Fitting a nanobody to an HMA domain

A tryptophan on a beta strand is the landmark of this site on an HMA domain-containing protein from Gemmatimonadota. Around it lie another tryptophan, an arginine, several aliphatic side chains and the neighbouring loops.

The target sequence is: MAEPKECGCHVRPLEPKAVPPDRATVTACLAVWGMGCPNCATRVRNALVGLQGVAATYVSLAPPIASVRYDPASVTESDLIAAVAGAAAGTSHEYWARILL

The binder is a nanobody (VHH), and it starts as: QVQLQESGGGLVQAGGSLRLSCAASGSSYSFDAMGWYRQAPGKEREFVAGIKNDGSTNYADSVKGRFTISRDNDTVYLQMNSLKPEDTAVYYCAALLIVYDEGVRVYQYWGQGTQVTVSS

Predicted structure:
């Protein structure tokens, strides 16, 4: 099995914003296309955790998924999909997400 | 076991054309997305073109108007016109598969790559 290559610019993980525990009541799971290395996963994680109302995010390369716990009054599923796509902004990458249910 | 096999790479003069193909085998399911990435020596792998199962396409800015992605079932193609030396790279096919079976399983597959060399 080929080892993943470094995907370019190093990305520092962002810290989660404080969200009251009783407000972040929904967890979404997303399939994520286009992540080829750990930097890609960190970009996607940072974009998701950067949304107002996201309490926790976990991103995996294999399987290529993201798990997001969030406040549904502040964040929509469309916001999650847009955040993943936007994580590629300013890079030579392209990410795409689909909500899994 | 899913395998992606690229073909169609080679040496071509600037201004020329090539058509890449990627045949997928070993899947009982249609892929949710297929596409192409490329990697030049000393550079990071970059997105070239993608096509989703709803038929929508997207392209890197550097190839818009010159490259066209298309799909026929489990085969994806990349028509590359007006090639430039900066298009020289190993081109990788990629595919995303989401299986709704007794649960949800998500897979990303990569081909081994095909060399495209554009001489000036």
């Amino acid at each position: 099995m080929a080892e993943p290559k470094e995907c370019g610019c190093h990305v520092r993980p962002l810290e989660p914003k404080a969200v009251p525990p009783d407000r972040a009541t929904v967890t979404a799971c997303l399939a994520v296309w286009g992540m080829g290395c750990p930097n890609c996963a960190t970009r996607v994680r940072n974009a998701l955790v950067g949304l107002q109302g996201v309490a926790a995010t976990y991103v995996s390369l294999a399987p290529p998924i993201a798990s997001v716990r969030y406040d549904p009054a502040s964040v929509t599923e469309s916001d999650l999909i847009a955040a993943v796509a936007g994580a590629a902004a300013g890079t030579s990458h392209e990410y795409w997400a689909r909500i899994l249910l | 076991q899913v395998q992606l096999q690229e073909s169609g790479g080679g040496l071509v003069q600037a201004g020329g054309s090539l058509r890449l193909s990627c045949a997928a085998s070993g899947s009982s399911y249609s892929f949710d997305a297929m596409g192409w990435y490329r990697q030049a020596p000393g550079k990071e792998r970059e997105f070239v073109a993608g096509i989703k199962n709803d038929g929508s396409t997207n392209y890197a800015d550097s190839v818009k108007g010159r490259f066209t992605i298309s799909r026929d079932n489990d085969t994806v193609y990349l028509q590359m016109n007006s090639l430039k030396p900066e298009d020289t790279a190993v081109y990788y096919c990629a595919a995303l598969l989401i299986v709704y079976d007794e649960g949800v399983r998500v897979y990303q597959y990569w081909g081994q790559g095909t060399q495209v060399t554009v001489s000036s």

All structures and outcomes here are computed predictions, with no affinity measurements behind them. Residues are numbered sequentially along each chain, not by an antibody scheme.

At the start, the landmark tryptophan, target W33, lies against binder A33, F47 and L96. Each trial applies one or more swaps to the template, meaning the best design so far, and is judged against it.

What would you expect from A33P+L96P? Expect much weaker binding. Binder A33 in CDR1 and L96 in CDR3 both rest against target W33 and W96, and with the prolines in place no reliable binding arrangement emerges. Proline restricts the backbone and removes its amide hydrogen, which may distort the surface facing the tryptophans, though either swap could be responsible.

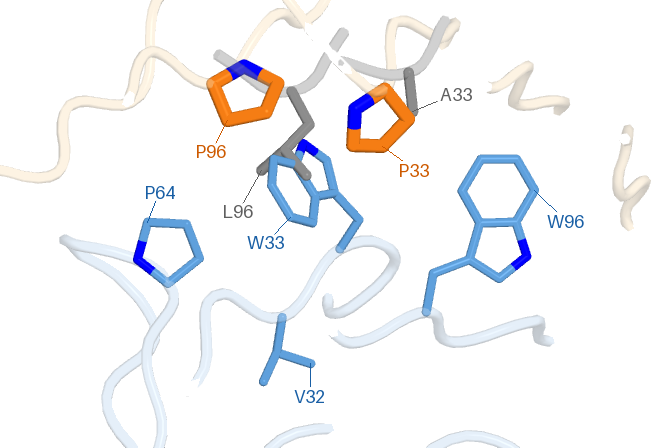
A33P+L96P near target V32, W33, P64 and W96, with old side chains in gray, new ones in orange and target residues in blue. The close-ups each come from a single predicted structure, whose polar contacts are dashed; the text goes by what most predictions agree on, which may be fewer bonds.

Does N53D compromise recognition of the target? No, predicted recognition improves. Binder N53 in CDR2 only grazes target R98, whereas aspartate forms a salt bridge with it. The two side chains are nearly the same size, so the added negative charge is the likely benefit. Binder E46 loses its contact with target S92, but the variant still becomes the template.

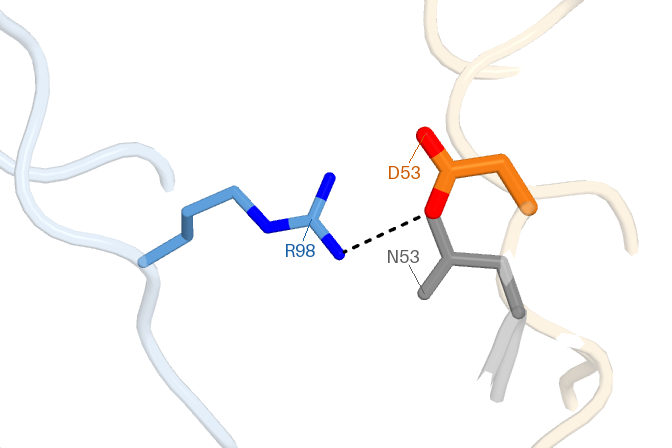
N53D beside target R98.

Could I98Q weaken the interaction? Yes, it is predicted to weaken it greatly. Binder I98 in CDR3 sits against target A31 and L100, and the glutamine variant cannot be placed on the target with confidence. A polar amide is probably a poor partner for these nonpolar side chains, which offer it no hydrogen bonds.

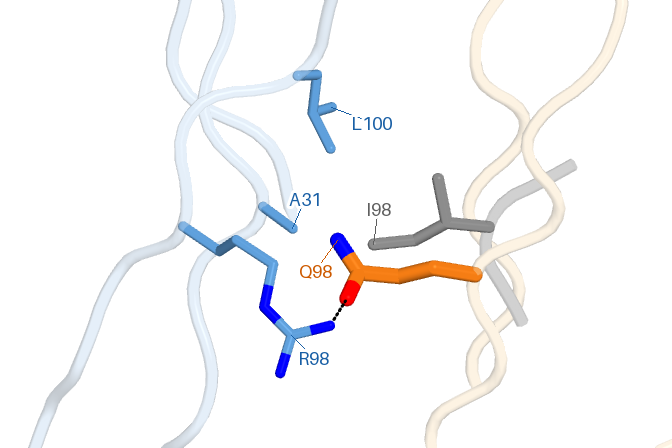
I98Q with target A31, R98 and L100.

Is binding impaired by D53E+Y100S? Yes, modelled binding is impaired. Binder D53 pairs with target R98, and binder Y100 in CDR3 leans on target L101, but neither replacement holds a consistent contact. Glutamate keeps the charge, so its extra length may spoil the salt bridge, while serine may be too short to reach the leucine. The trial cannot separate these costs.

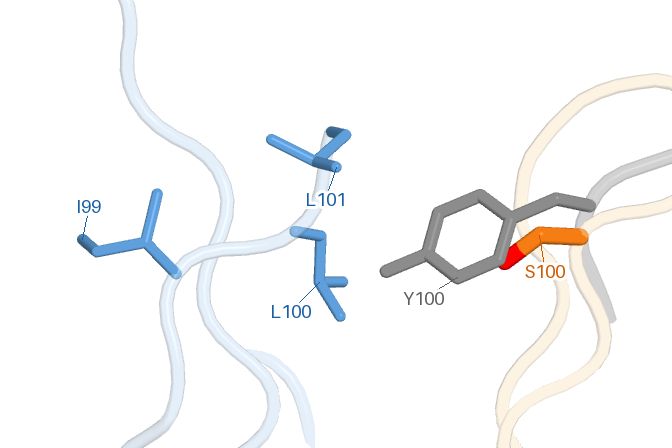
Y100S with target I99, L100 and L101.

Should you prioritize K52G when choosing binders to make? No, predicted binding falls. Binder K52 in CDR2 lies against target W96, and glycine has no side chain to do the same. A new hydrogen bond from binder Q108 to target W33 apparently does not make up for the lost packing.

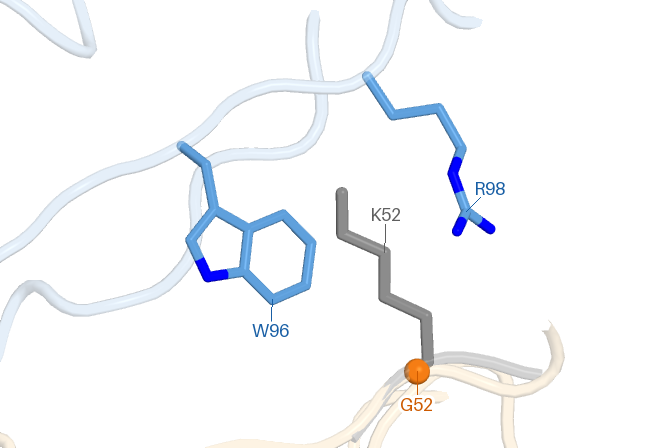
K52G near target W96 and R98.

What should you expect if the binder carries L96F? Expect a large drop in binding. In the template, binder L96 fits against target W33, but with phenylalanine there is no dependable model of the complex. Both residues are hydrophobic, so the trouble is probably shape: a broad, rigid ring may not fit where leucine does.

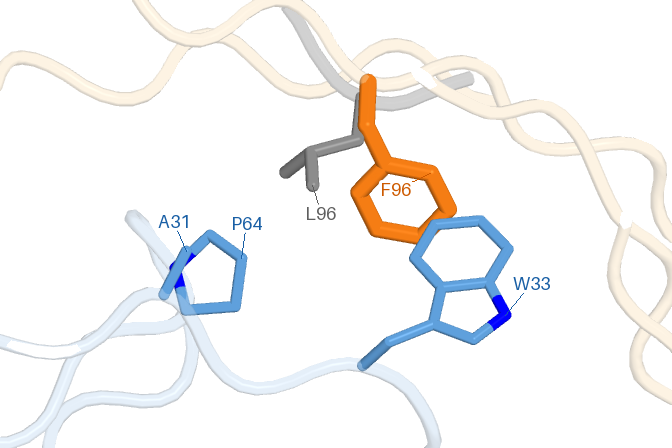
L96F laid onto the earlier design's pose, with target A31, W33 and P64.

Does Y100L+V104G compromise recognition? Yes, severely, according to the prediction. Binder Y100 contacts target L101, and binder V104, also in CDR3, contacts target L100. After the swaps, the new leucine merely brushes target L100 and the glycine makes no lasting contact. Reduced packing and a more flexible loop could both contribute, and neither swap is tested alone.

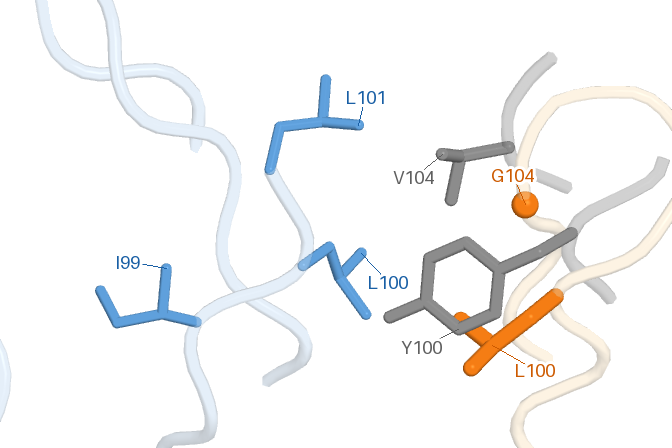
Y100L+V104G with target I99, L100 and L101.

Could V106T weaken the interaction? That is unlikely, as computed binding stays about the same. Binder V106 in CDR3 touches target P64, I65 and L100, while threonine touches target A31 and P64. Binder E44 also picks up a hydrogen bond to the backbone of target G8. Threonine has much the same branched shape as valine, which may explain the tolerance. The template keeps valine.

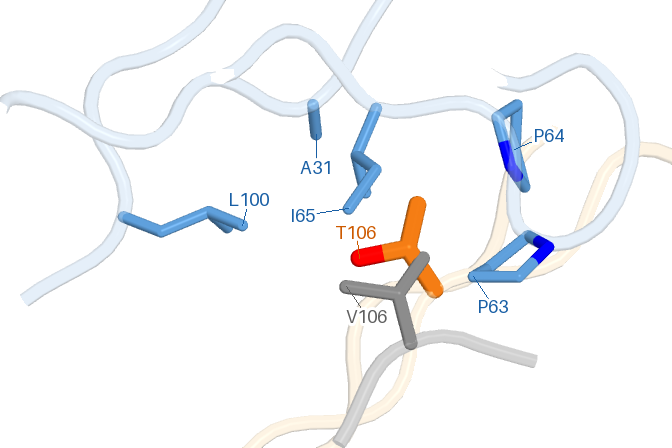
V106T among target A31, P63, P64, I65 and L100.

Is binding impaired by Y100I? Yes, it is expected to weaken. The contact between binder Y100 and target L101 disappears, and isoleucine finds no stable alternative. This swap comes alone, so it suggests that being hydrophobic is not enough here, and that tyrosine's reach or flat ring matters.

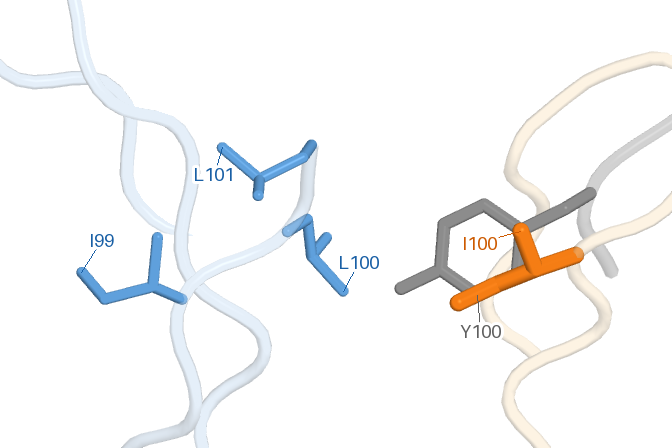
Y100I beside target I99, L100 and L101.

Does I98M deserve priority among binders to make? No, predicted binding falls sharply. Binder I98 meets target A31 and L100, whereas methionine keeps target L100 but trades A31 for R98. The side chain is still nonpolar and still in contact, so isoleucine's compact, branched fit near target A31 may be what is missing.

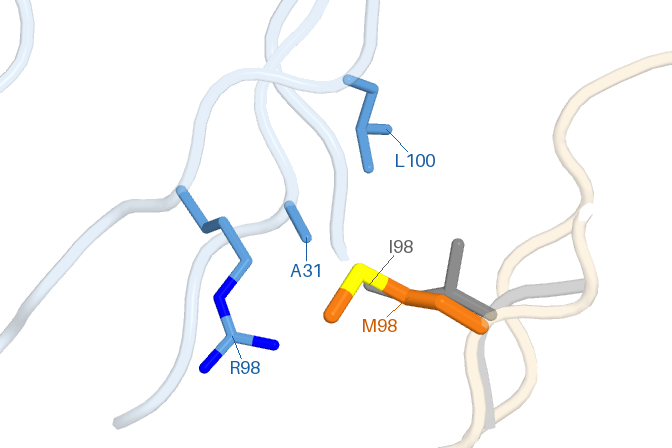
I98M with target A31, R98 and L100.

What would you expect if Y100V were applied? Expect far weaker binding. Valine fails to keep the contact that binder Y100 makes with target L101, again pointing to a need for tyrosine's reach or shape. The contacts do not explain why it fares worse than isoleucine or the serine-containing pair.

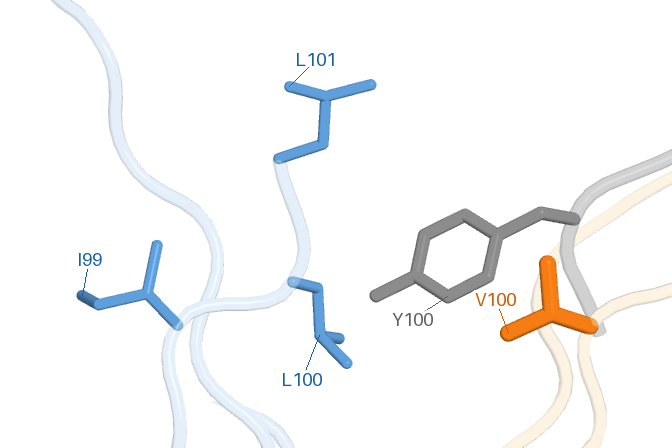
Y100V near target I99, L100 and L101.

Is recognition compromised by G50D+L96Y? Yes, modelled recognition suffers badly. Binder G50 in CDR2 lies just within reach of target W33, and binder L96 presses against that same residue. The variant has no trustworthy placement on the target. Tyrosine may crowd the site, as suspected for phenylalanine, and aspartate may bury a charge beside the tryptophan, but their shares of the loss are unknown.

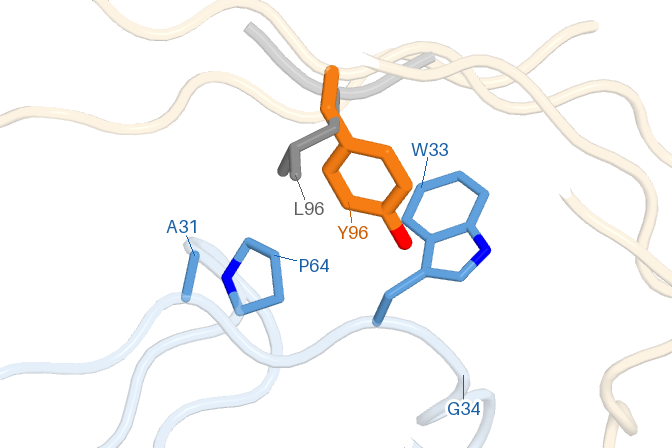
L96Y laid onto the earlier design's pose, with target A31, W33, G34 and P64.

Could I98T loosen the interaction? Yes, the prediction is for weaker binding. Where binder I98 sits snugly on target A31 and L100, threonine only skims them. It keeps isoleucine's branching but is smaller and more polar. That partial resemblance may be why it costs less than glutamine or methionine.

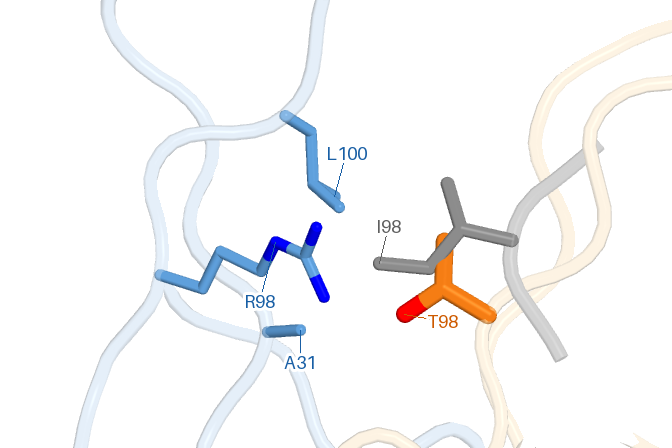
I98T beside target A31, R98 and L100.

Is binding impaired by K52R? Not at all; predicted binding is enhanced. Arginine at binder position 52 lies against target W96 as lysine does, and binder Y100 gains a hydrogen bond to the backbone of target L101. The flat, charged end of arginine may suit the indole ring better, although the gain could also come from that new bond. K52R joins N53D in the template.

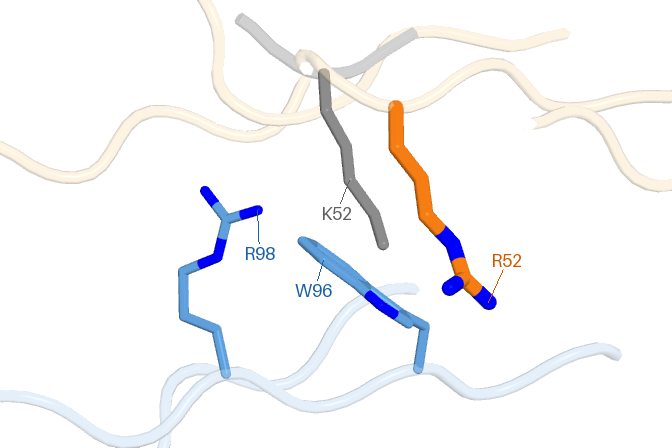
K52R with target W96 and R98.

Should D32S be high on your list to make? No, computed binding falls steeply. Binder D32 in CDR1 forms a salt bridge with target R98, while serine holds no regular contact. The binder also shifts on the target, losing the hydrogen bonds from its Y37 to target W33 and from its E44 to target S92. The salt bridge therefore seems to help set the orientation of the whole binder.

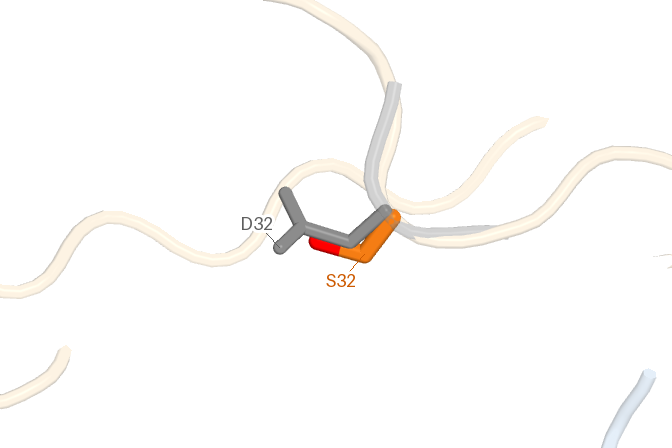
D32S with the old binder laid onto the new pose and no target residue near enough to be drawn.

What would you expect of A33M+A94L? Expect stronger binding. Methionine keeps the contacts of binder A33 with target W33 and W96. Leucine, at the base of CDR3, keeps the contact of binder A94 with target W33 and adds a hydrogen bond to it through its own backbone. Elsewhere, binder D32 now touches target W96, and binder Y37 exchanges its hydrogen bond to target W33 for bonds to the backbone of target G34 and E94. The larger side chains plausibly fill space around the tryptophans, though neither swap can be credited alone. Both are kept.

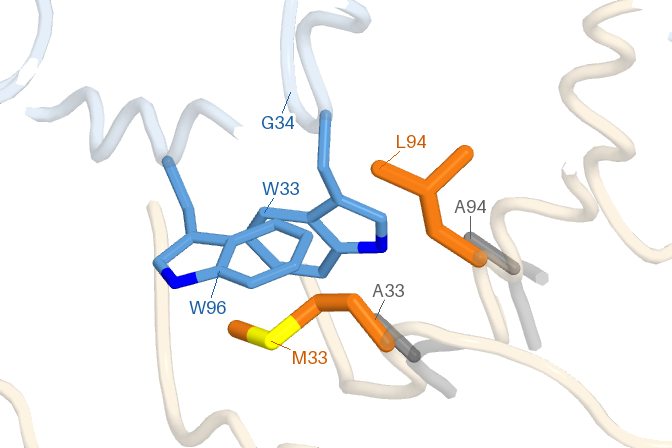
A33M+A94L with target W33, G34 and W96.

The best design overall carries A33M+K52R+N53D+A94L. It is predicted to bind far better than the starting nanobody, and its interface is modelled with confidence.

Its sequence is: QVQLQESGGGLVQAGGSLRLSCAASGSSYSFDMMGWYRQAPGKEREFVAGIRDDGSTNYADSVKGRFTISRDNDTVYLQMNSLKPEDTAVYYCLALLIVYDEGVRVYQYWGQGTQVTVSS

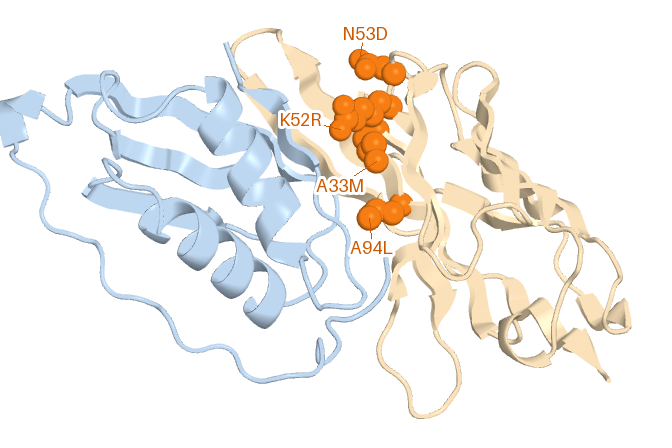
The whole final complex, with the target in pale blue, the binder in pale orange and the side chains of A33M+K52R+N53D+A94L as orange spheres.

What does this target want from a binder? The predictions favor close, mostly nonpolar packing around target W33 and W96. Binder M33 and L96 meet both tryptophans, binder L94, Y37 and F47 meet W33, and arginine is the best residue tried at binder position 52, against W96. For target R98, they favor aspartates at binder positions 32 and 53. Hydrogen bonds from binder Y37, R45, F47, N58 and Q108 to the target's loops complete the modelled interface, though no trial alters those residues.

Along CDR3, the predictions favor isoleucine at binder position 98 against target A31 and L100, and tyrosine at binder position 100 against target L101. Binder V104 and V106 add nonpolar contact, with threonine tolerated at 106. They argue against aromatic rings at binder position 96, against glutamine, methionine or threonine at 98, against smaller side chains at 100, and against removing the acid at 32 or the side chain at 52. Prolines at 33 and 96, aspartate at 50, glutamate at 53 and glycine at 104 appear only in losing pairs, so the case against each is less certain.